The surface that the binder covers on its target, an ABM domain-containing protein from Methanobacterium, is a patch of helix, loop and strand where charged and nonpolar side chains lie close together. The binder is a helical miniprotein of 79 residues.

Target: MEVITFVEGNVPISKIKEFESDYKNLKQNEKPEGMIASYLIQDADRKGRYIIETVWVSQEALDKMGNEQLEVVELFERSGIRPTIRAYNMVNNF

Starting binder: MTSEDKYWMQYYILKAVRDGGSLSEAEKAAILAGAEDWMRYLQEEYEELKATSDDPEEIESMRKRIDFLQELIDEVKRR

Predicted starting complex, target first:
Amino acid sequence: MEVITFVEGNVPISKIKEFESDYKNLKQNEKPEGMIASYLIQDADRKGRYIIETVWVSQEALDKMGNEQLEVVELFERSGIRPTIRAYNMVNNF
Amino acid sequence: MTSEDKYWMQYYILKAVRDGGSLSEAEKAAILAGAEDWMRYLQEEYEELKATSDDPEEIESMRKRIDFLQELIDEVKRR
């Protein structure tokens, strides 16, 4: 069963450009084994609020996420914030 | 333990393994205490899954998750 993770944080206005650049640089690499997709999404009304959404092939793949999940959390931490992390099973998808 | 605490524990264990011997003894102890709590939670889920599931792949996947976490715990202890 596929799993989706959300890593969410409020990035200070002064750090937004750096944060977006860091994400782009991180995602220039090939996707790690077990990752289907990753998205950087922004709250339409609150420009500093970001979510990094990641889709994993399984819970086992997420458990073994290696450097990728570390680096995602570290992107937020470099901006001076500790993100929240949530995960969900994808019980149905089209 | 909350769902978020689980993923923070996972983050800290992986970070400890990646960073090698740069952690203080207090940091290692805190990480290991949390990881051992997480292991206890997974073992309980595994026993419940063995008793209630008729899907052998589901049971095996949980066992592999436990084995992987144990391997990480052991690696942190070696540091």

All structures here are computed, as is every rise or fall in binding, and none has been checked by experiment. Mutations are always in the binder. Each mutant is compared with its parent, the best design up to that point.

## Mutant 1: Gln10Asn

Gln10, in the binder's first helix, hydrogen-bonds to the target backbone at Leu62 and Asp63 and packs on Met65. With asparagine, computed binding goes up, and this mutant becomes the parent. Asn10 keeps the bond to Asp63 and packs on that residue, while binder Glu4 loses target Thr84 and binder Tyr7 loses Gln59 and Ala87. The shorter amide may let the helix settle differently, but the contacts alone do not explain the gain.

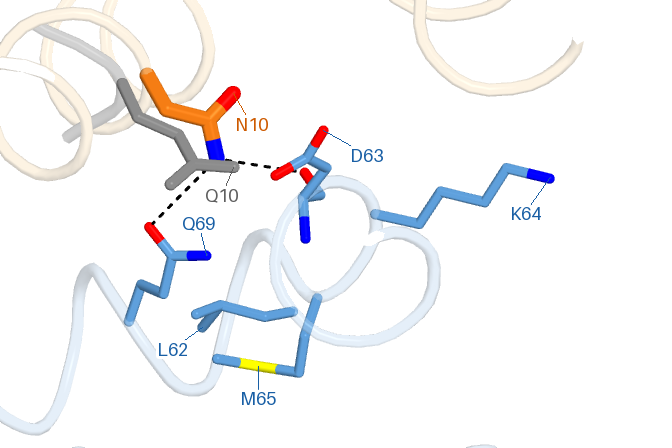
Gln10Asn near target Leu62, Asp63 and Met65, with the old side chain gray, the new one orange and target residues blue. In every panel, a dashed line is a polar contact in that particular model; a bond that most other predictions lack is treated as absent in the text.

## Mutant 2: Tyr7Phe

Tyr7, also in the first helix, now packs on the target's Gln69 and Ile85. Removing its hydroxyl leaves computed binding about level, and the parent stays. Phe7 keeps these partners and also touches Val73, which suggests that the hydroxyl is dispensable so long as the ring remains.

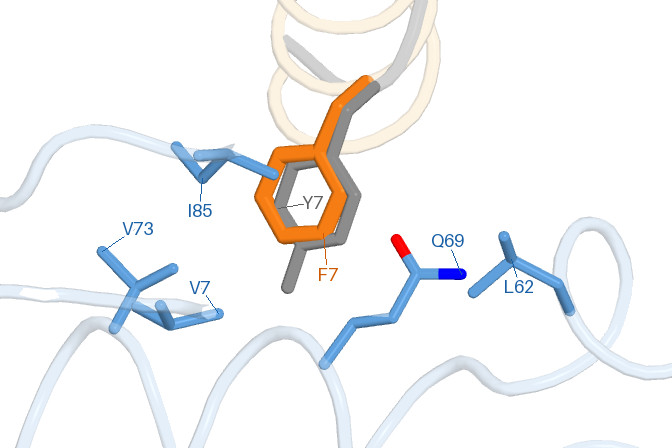
Tyr7Phe beside target Gln69, Val73 and Ile85.

## Mutant 3: Tyr11Lys

One turn along, Tyr11 lies on the target's Leu70 and Val73. Computed binding goes down sharply with lysine, so tyrosine is kept. The mutant has no reliable placement on the target. A flexible, charged chain is probably a poor substitute for a broad ring over these nonpolar side chains.

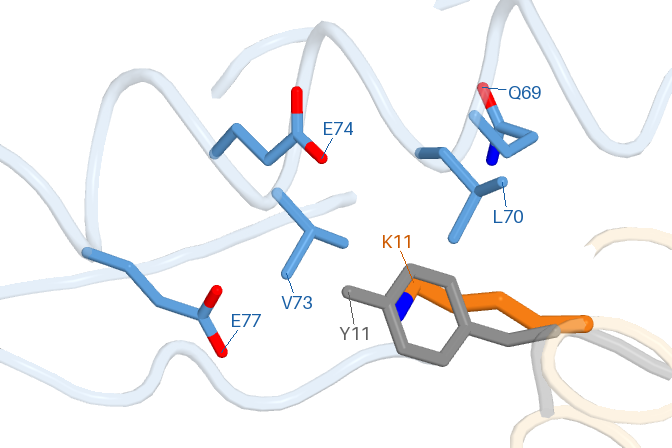
Tyr11Lys near target Leu70, Val73 and Glu77.

## Mutant 4: Leu14Gln

Leu14 of the first helix rests against Gly66 in a target loop. Glutamine makes computed binding go up and is carried forward. Its amide hydrogen-bonds to the target backbone at Asp63 and Gly66. The likely advantage is that it reaches exposed main-chain groups that leucine cannot pair with.

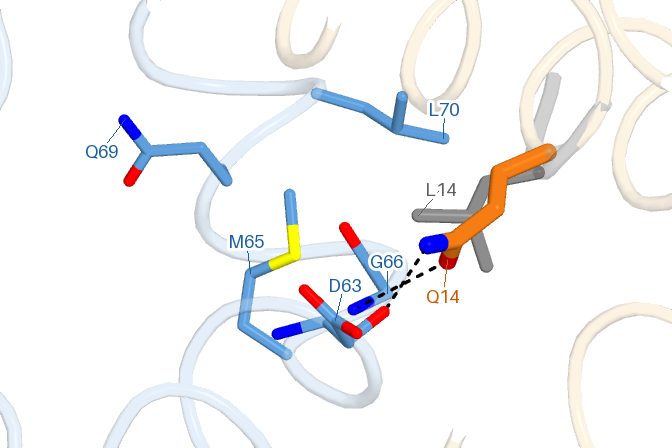
Leu14Gln beside target Asp63, Met65 and Gly66.

## Mutant 5: Arg18Met

Farther along that helix, Arg18 packs on target Asn67 and Leu70 and forms a salt bridge with Glu74. In the methionine mutant computed binding goes down, and the parent stands. Met18 preserves the packing but has no charge, so the missing salt bridge is the probable cost.

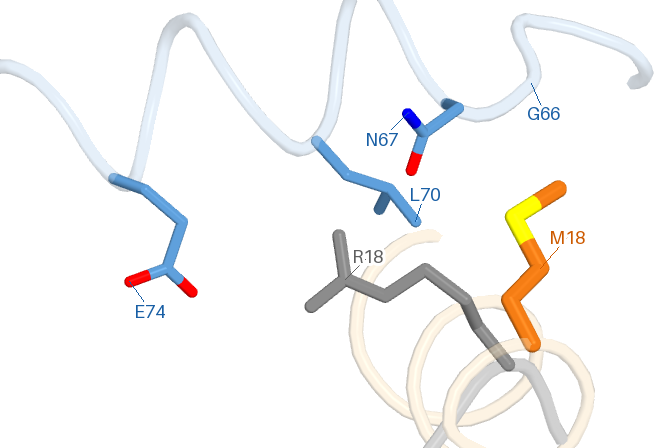
Arg18Met with target Asn67, Leu70 and Glu74.

## Mutant 6: Phe68His

Phe68, in the binder's third helix, packs on the target's Lys64. Computed binding goes down with histidine, which is not adopted. His68 touches the same lysine, so the contacts do not show why. A smaller, more polar ring may be a poorer partner for the lysine's hydrocarbon stem.

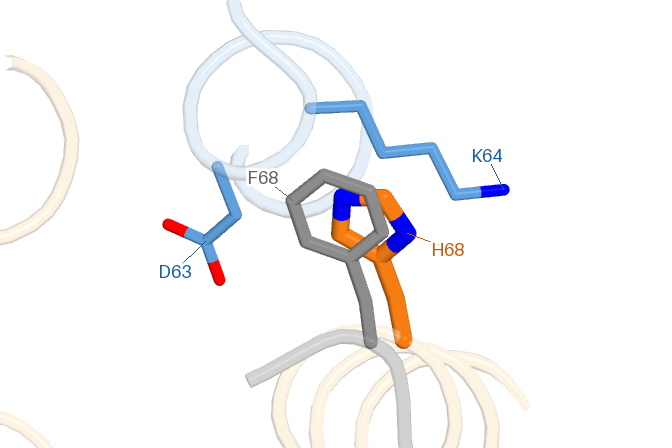
Phe68His next to target Asp63 and Lys64.

## Mutant 7: Arg65Glu

From the third helix, Arg65 packs on target Gln59, Glu60 and Asp63, making a salt bridge with the last. Reversing its charge makes computed binding go down steeply, and arginine stays. No dependable model of the complex emerges. Glutamate would both forfeit the salt bridge and face acidic neighbours that are likely to repel it.

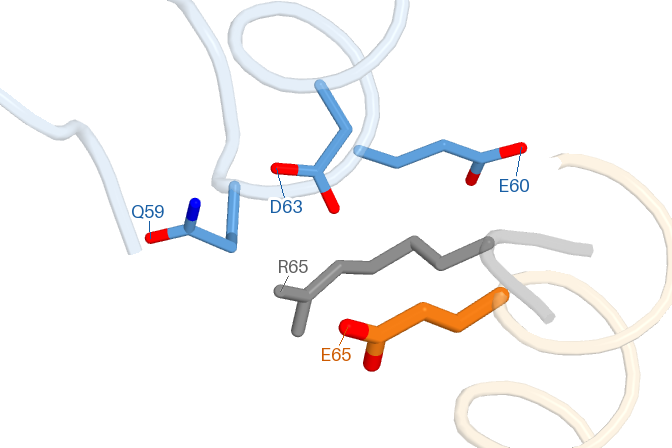
Arg65Glu facing target Gln59, Glu60 and Asp63.

## Mutant 8: Tyr7Asn

In the current parent, Tyr7 packs on target Gln69, Val73 and Ile85 and hydrogen-bonds to Gln69. With asparagine, computed binding goes down a long way, and the mutant is set aside. Its position on the target is uncertain. Since phenylalanine was tolerated, the loss of the ring probably matters more than the loss of the hydroxyl.

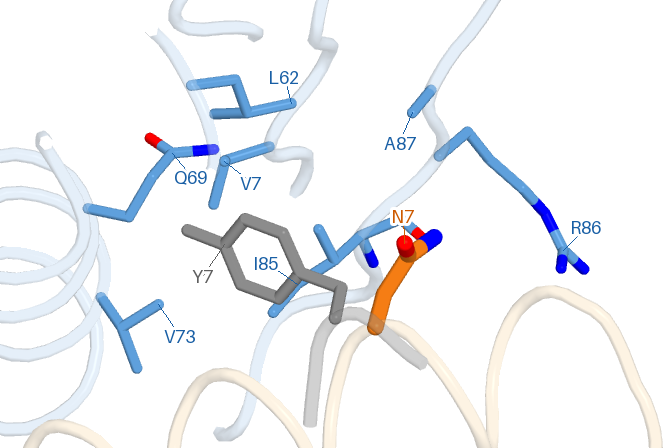
Tyr7Asn among target Leu62, Gln69, Val73 and Ile85.

## Mutant 9: Trp8Ile + Lys64His

Trp8 of the first helix spans target Val73, Arg82, Pro83 and Ile85, while the binder's Lys64, in the third, packs on target Glu60. Computed binding goes down heavily for the pair, and neither is kept. The mutant cannot be placed with confidence. Isoleucine is unlikely to cover as much surface as tryptophan, but either mutation could be responsible.

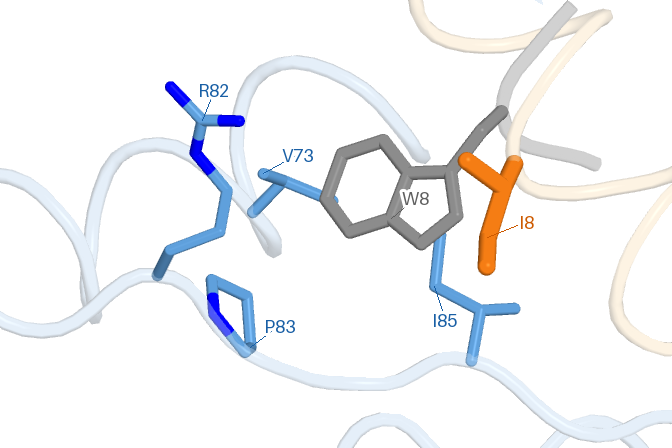
The Trp8Ile mutation with target Val73, Arg82, Pro83 and Ile85.

## Mutant 10: Glu4Ile + Tyr7Lys

Glu4, early in the first helix, packs on target Ile85 and hydrogen-bonds to its backbone, while Tyr7 contacts Gln69, Val73 and Ile85. Together the mutations make computed binding go down greatly, leaving the parent in place. There is no trustworthy bound structure. Isoleucine has no side-chain group for the hydrogen bond and lysine has no ring, but these possible costs cannot be separated.

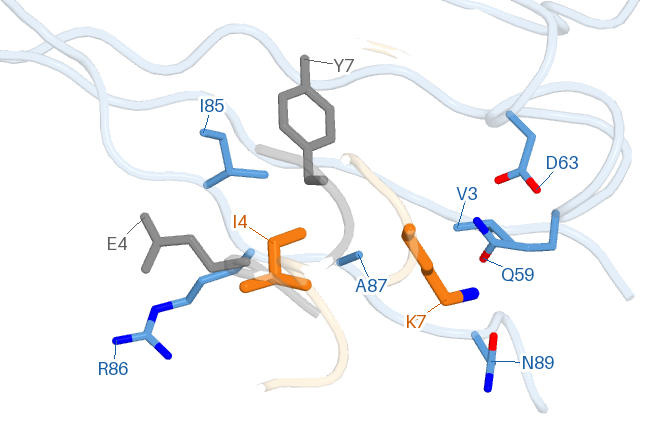
Glu4Ile + Tyr7Lys laid onto the parent's pose, near target Gln59, Asp63, Ile85 and Arg86.

## Mutant 11: Gln14Met

The binder's Gln14 hydrogen-bonds to the target backbone at Asp63 and Gly66. When methionine takes its place, computed binding goes down, so glutamine remains. Met14 packs on target Met65 and Gly66 without those bonds. As with leucine, nonpolar contact seems to be worth less here than a well-placed amide.

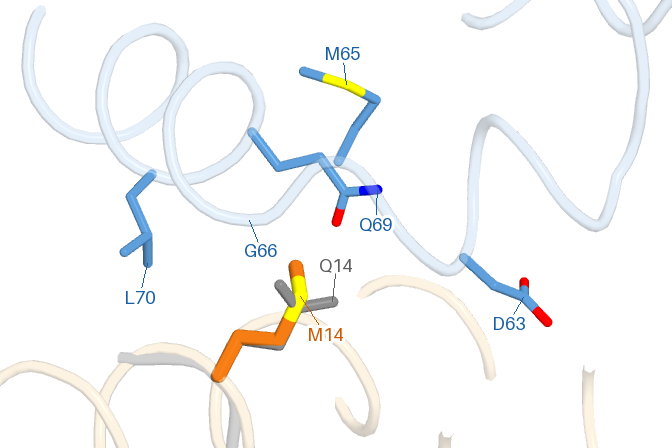
Gln14Met near target Asp63, Met65 and Gly66.

## Mutant 12: Tyr7Val

The binder's Tyr7 bridges target Gln69, Val73 and Ile85, with a hydrogen bond to Gln69. Valine makes computed binding go down by a wide margin and is dropped. Val7 reaches only Ile85; binder Glu4 also loses its bond to the Ile85 backbone, and binder Arg18 parts from target Asn67. Being nonpolar is apparently not enough without the reach of a ring.

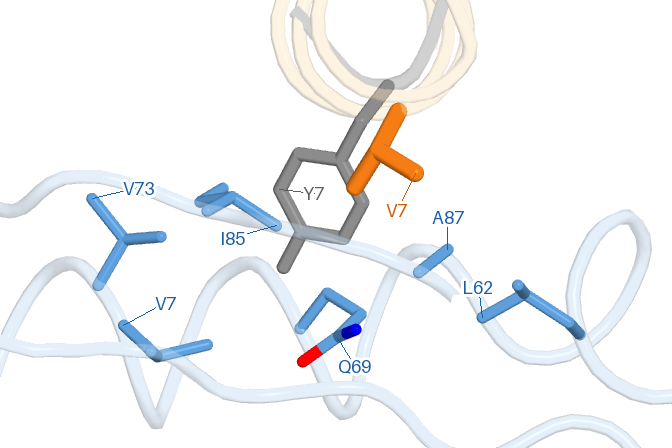
Tyr7Val with target Gln69, Val73 and Ile85.

## Mutant 13: Met9Ala + Lys64Arg

Met9, in the first helix, has no lasting contact with the target, and the binder's Lys64 packs on target Glu60. Computed binding goes up, and both mutations pass into the new parent. Ala9 makes no steady contact either, whereas Arg64 keeps the packing and adds a salt bridge to Glu60; binder Arg18 no longer touches target Asn67. The salt bridge is a plausible cause, although alanine, which favors helices, may contribute.

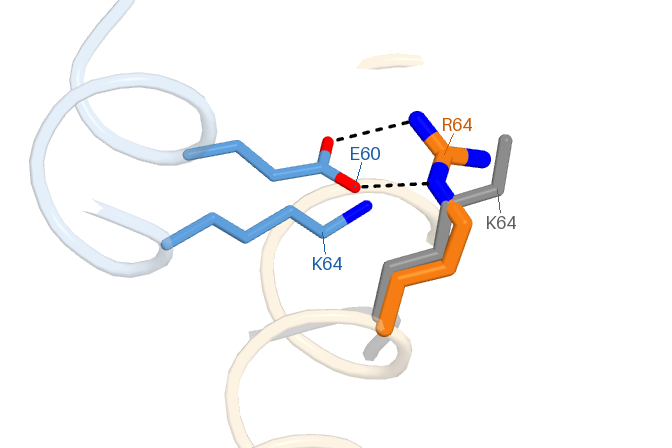
The Lys64Arg mutation beside the target's Glu60 and Lys64.

## Mutant 14: Glu60Ala

The binder's own Glu60 lies in the third helix and makes no steady contact with the target. Computed binding is essentially unchanged with alanine, and the parent is retained. Ala60 also stays clear of the target, consistent with a position that contributes little to recognition.

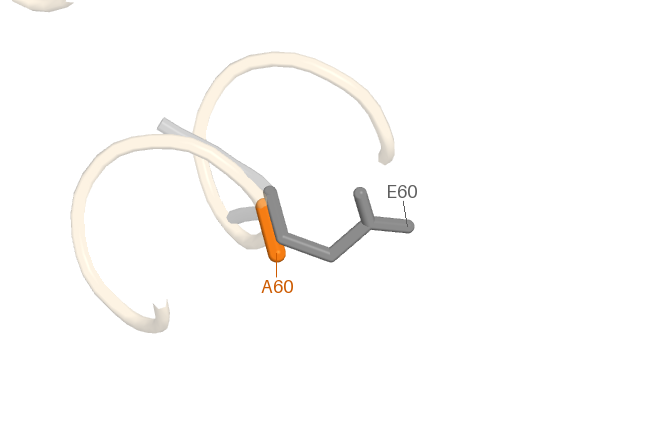
Glu60Ala, with no target residue close enough to be drawn.

## Mutant 15: Glu4Trp

The binder's Glu4 touches target Ile85 and hydrogen-bonds to its backbone. With tryptophan, computed binding goes down severely, and glutamate is kept. Trp4 packs on Thr84 and Ile85, but the hydrogen bond is gone. This target strand seems to suit a polar partner better than added bulk.

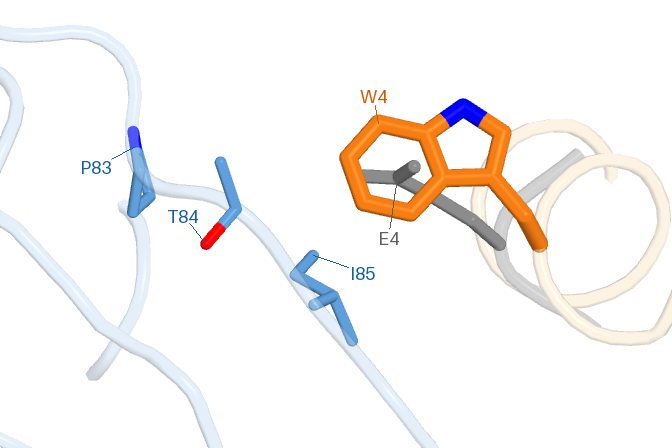
Glu4Trp against target Pro83, Thr84 and Ile85.

## Mutant 16: Lys6Arg

Lys6 sits in the first helix without a persistent target contact. Arginine makes computed binding go up, and the mutant takes over as parent. Arg6 has no steady partner on the target either, so the contacts leave this gain unexplained.

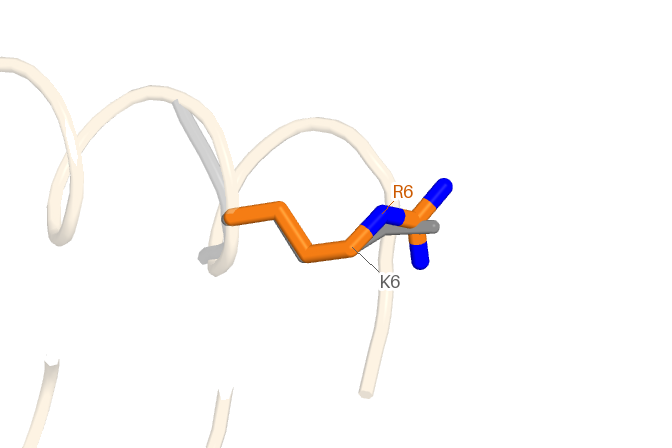
Lys6Arg, with no target residue near enough to be shown.

## Mutant 17: Tyr7Asp

In this parent, Tyr7 packs on the target's Gln69, Val73 and Ile85. Computed binding goes down with aspartate, and tyrosine stays. Asp7 touches only Ile85, again suggesting that a short side chain cannot span the site. The contacts do not explain why the loss is milder than with asparagine or valine, which were tried in an earlier parent.

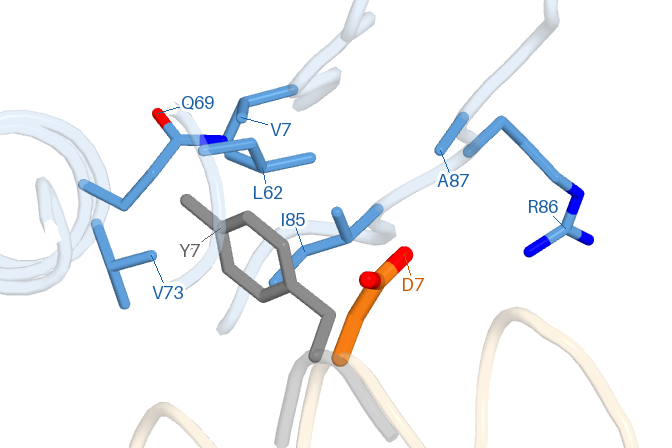
Tyr7Asp near target Gln69, Val73, Ile85 and Arg86.

## Mutant 18: Gln14Asn

The binder's Gln14 now hydrogen-bonds to the backbone of target Asp63. Shortening it to asparagine makes computed binding go down, and the parent is unchanged. Asn14 only grazes Asp63 and Leu70. The amide is the same, but it probably falls short of the backbone.

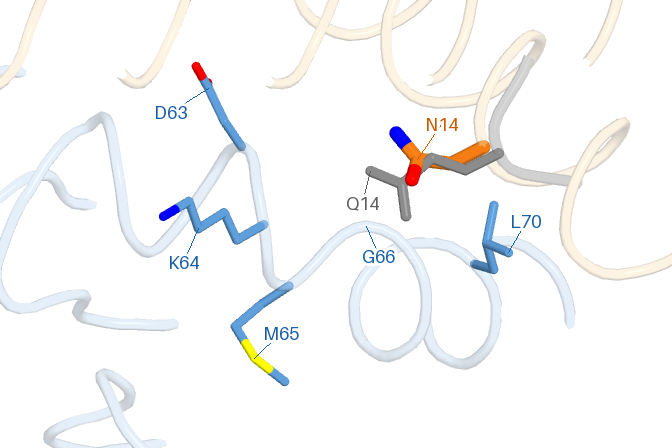
Gln14Asn near target Asp63, Gly66 and Leu70.

## The resulting design

The best design overall is mutant 16, which carries Lys6Arg + Met9Ala + Gln10Asn + Leu14Gln + Lys64Arg. Its computed binding is far above that of the starting binder, and its interface is modelled with confidence.

Final binder: MTSEDRYWANYYIQKAVRDGGSLSEAEKAAILAGAEDWMRYLQEEYEELKATSDDPEEIESMRRRIDFLQELIDEVKRR

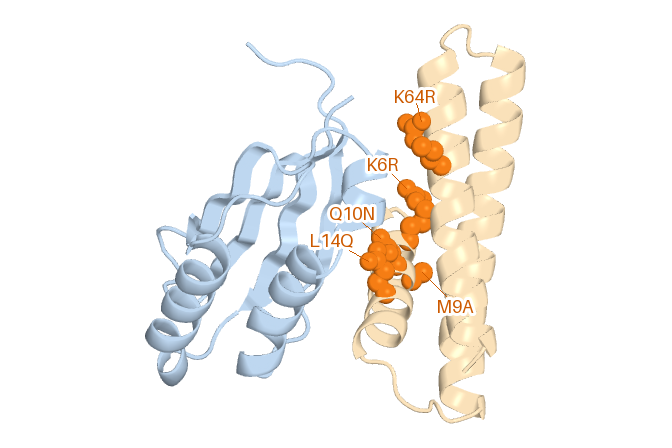
The final complex, with the target pale blue, the binder pale orange and the side chains that differ from the start as orange spheres.

## What this target wants

The predictions favor aromatic rings on the binder's first helix, over target Leu70, Val73 and Ile85. Position 7 accepts tyrosine or phenylalanine, and position 11 prefers tyrosine to lysine. Trp8 covers the adjoining surface, though it was never changed alone.

Around these rings, the predictions favor polar side chains that meet the target backbone: Glu4 at target Ile85, and Asn10 and Gln14 at target Asp63. Length matters, since asparagine outperforms glutamine at position 10 and the order is reversed at 14.

Opposite the target's acidic residues they favor positive charge: binder Arg18 at Glu74, Arg65 at Asp63 and, less certainly, Arg64 at Glu60. Beside these last two, binder Phe68 suits target Lys64 better than histidine does. Arginine is also preferred at binder position 6, for no visible reason.

The changes that the predictions advise against are short side chains at binder position 7, lysine at 11, tryptophan at 4, nonpolar or shortened side chains at 14, loss of the charge at 18 and its reversal at 65.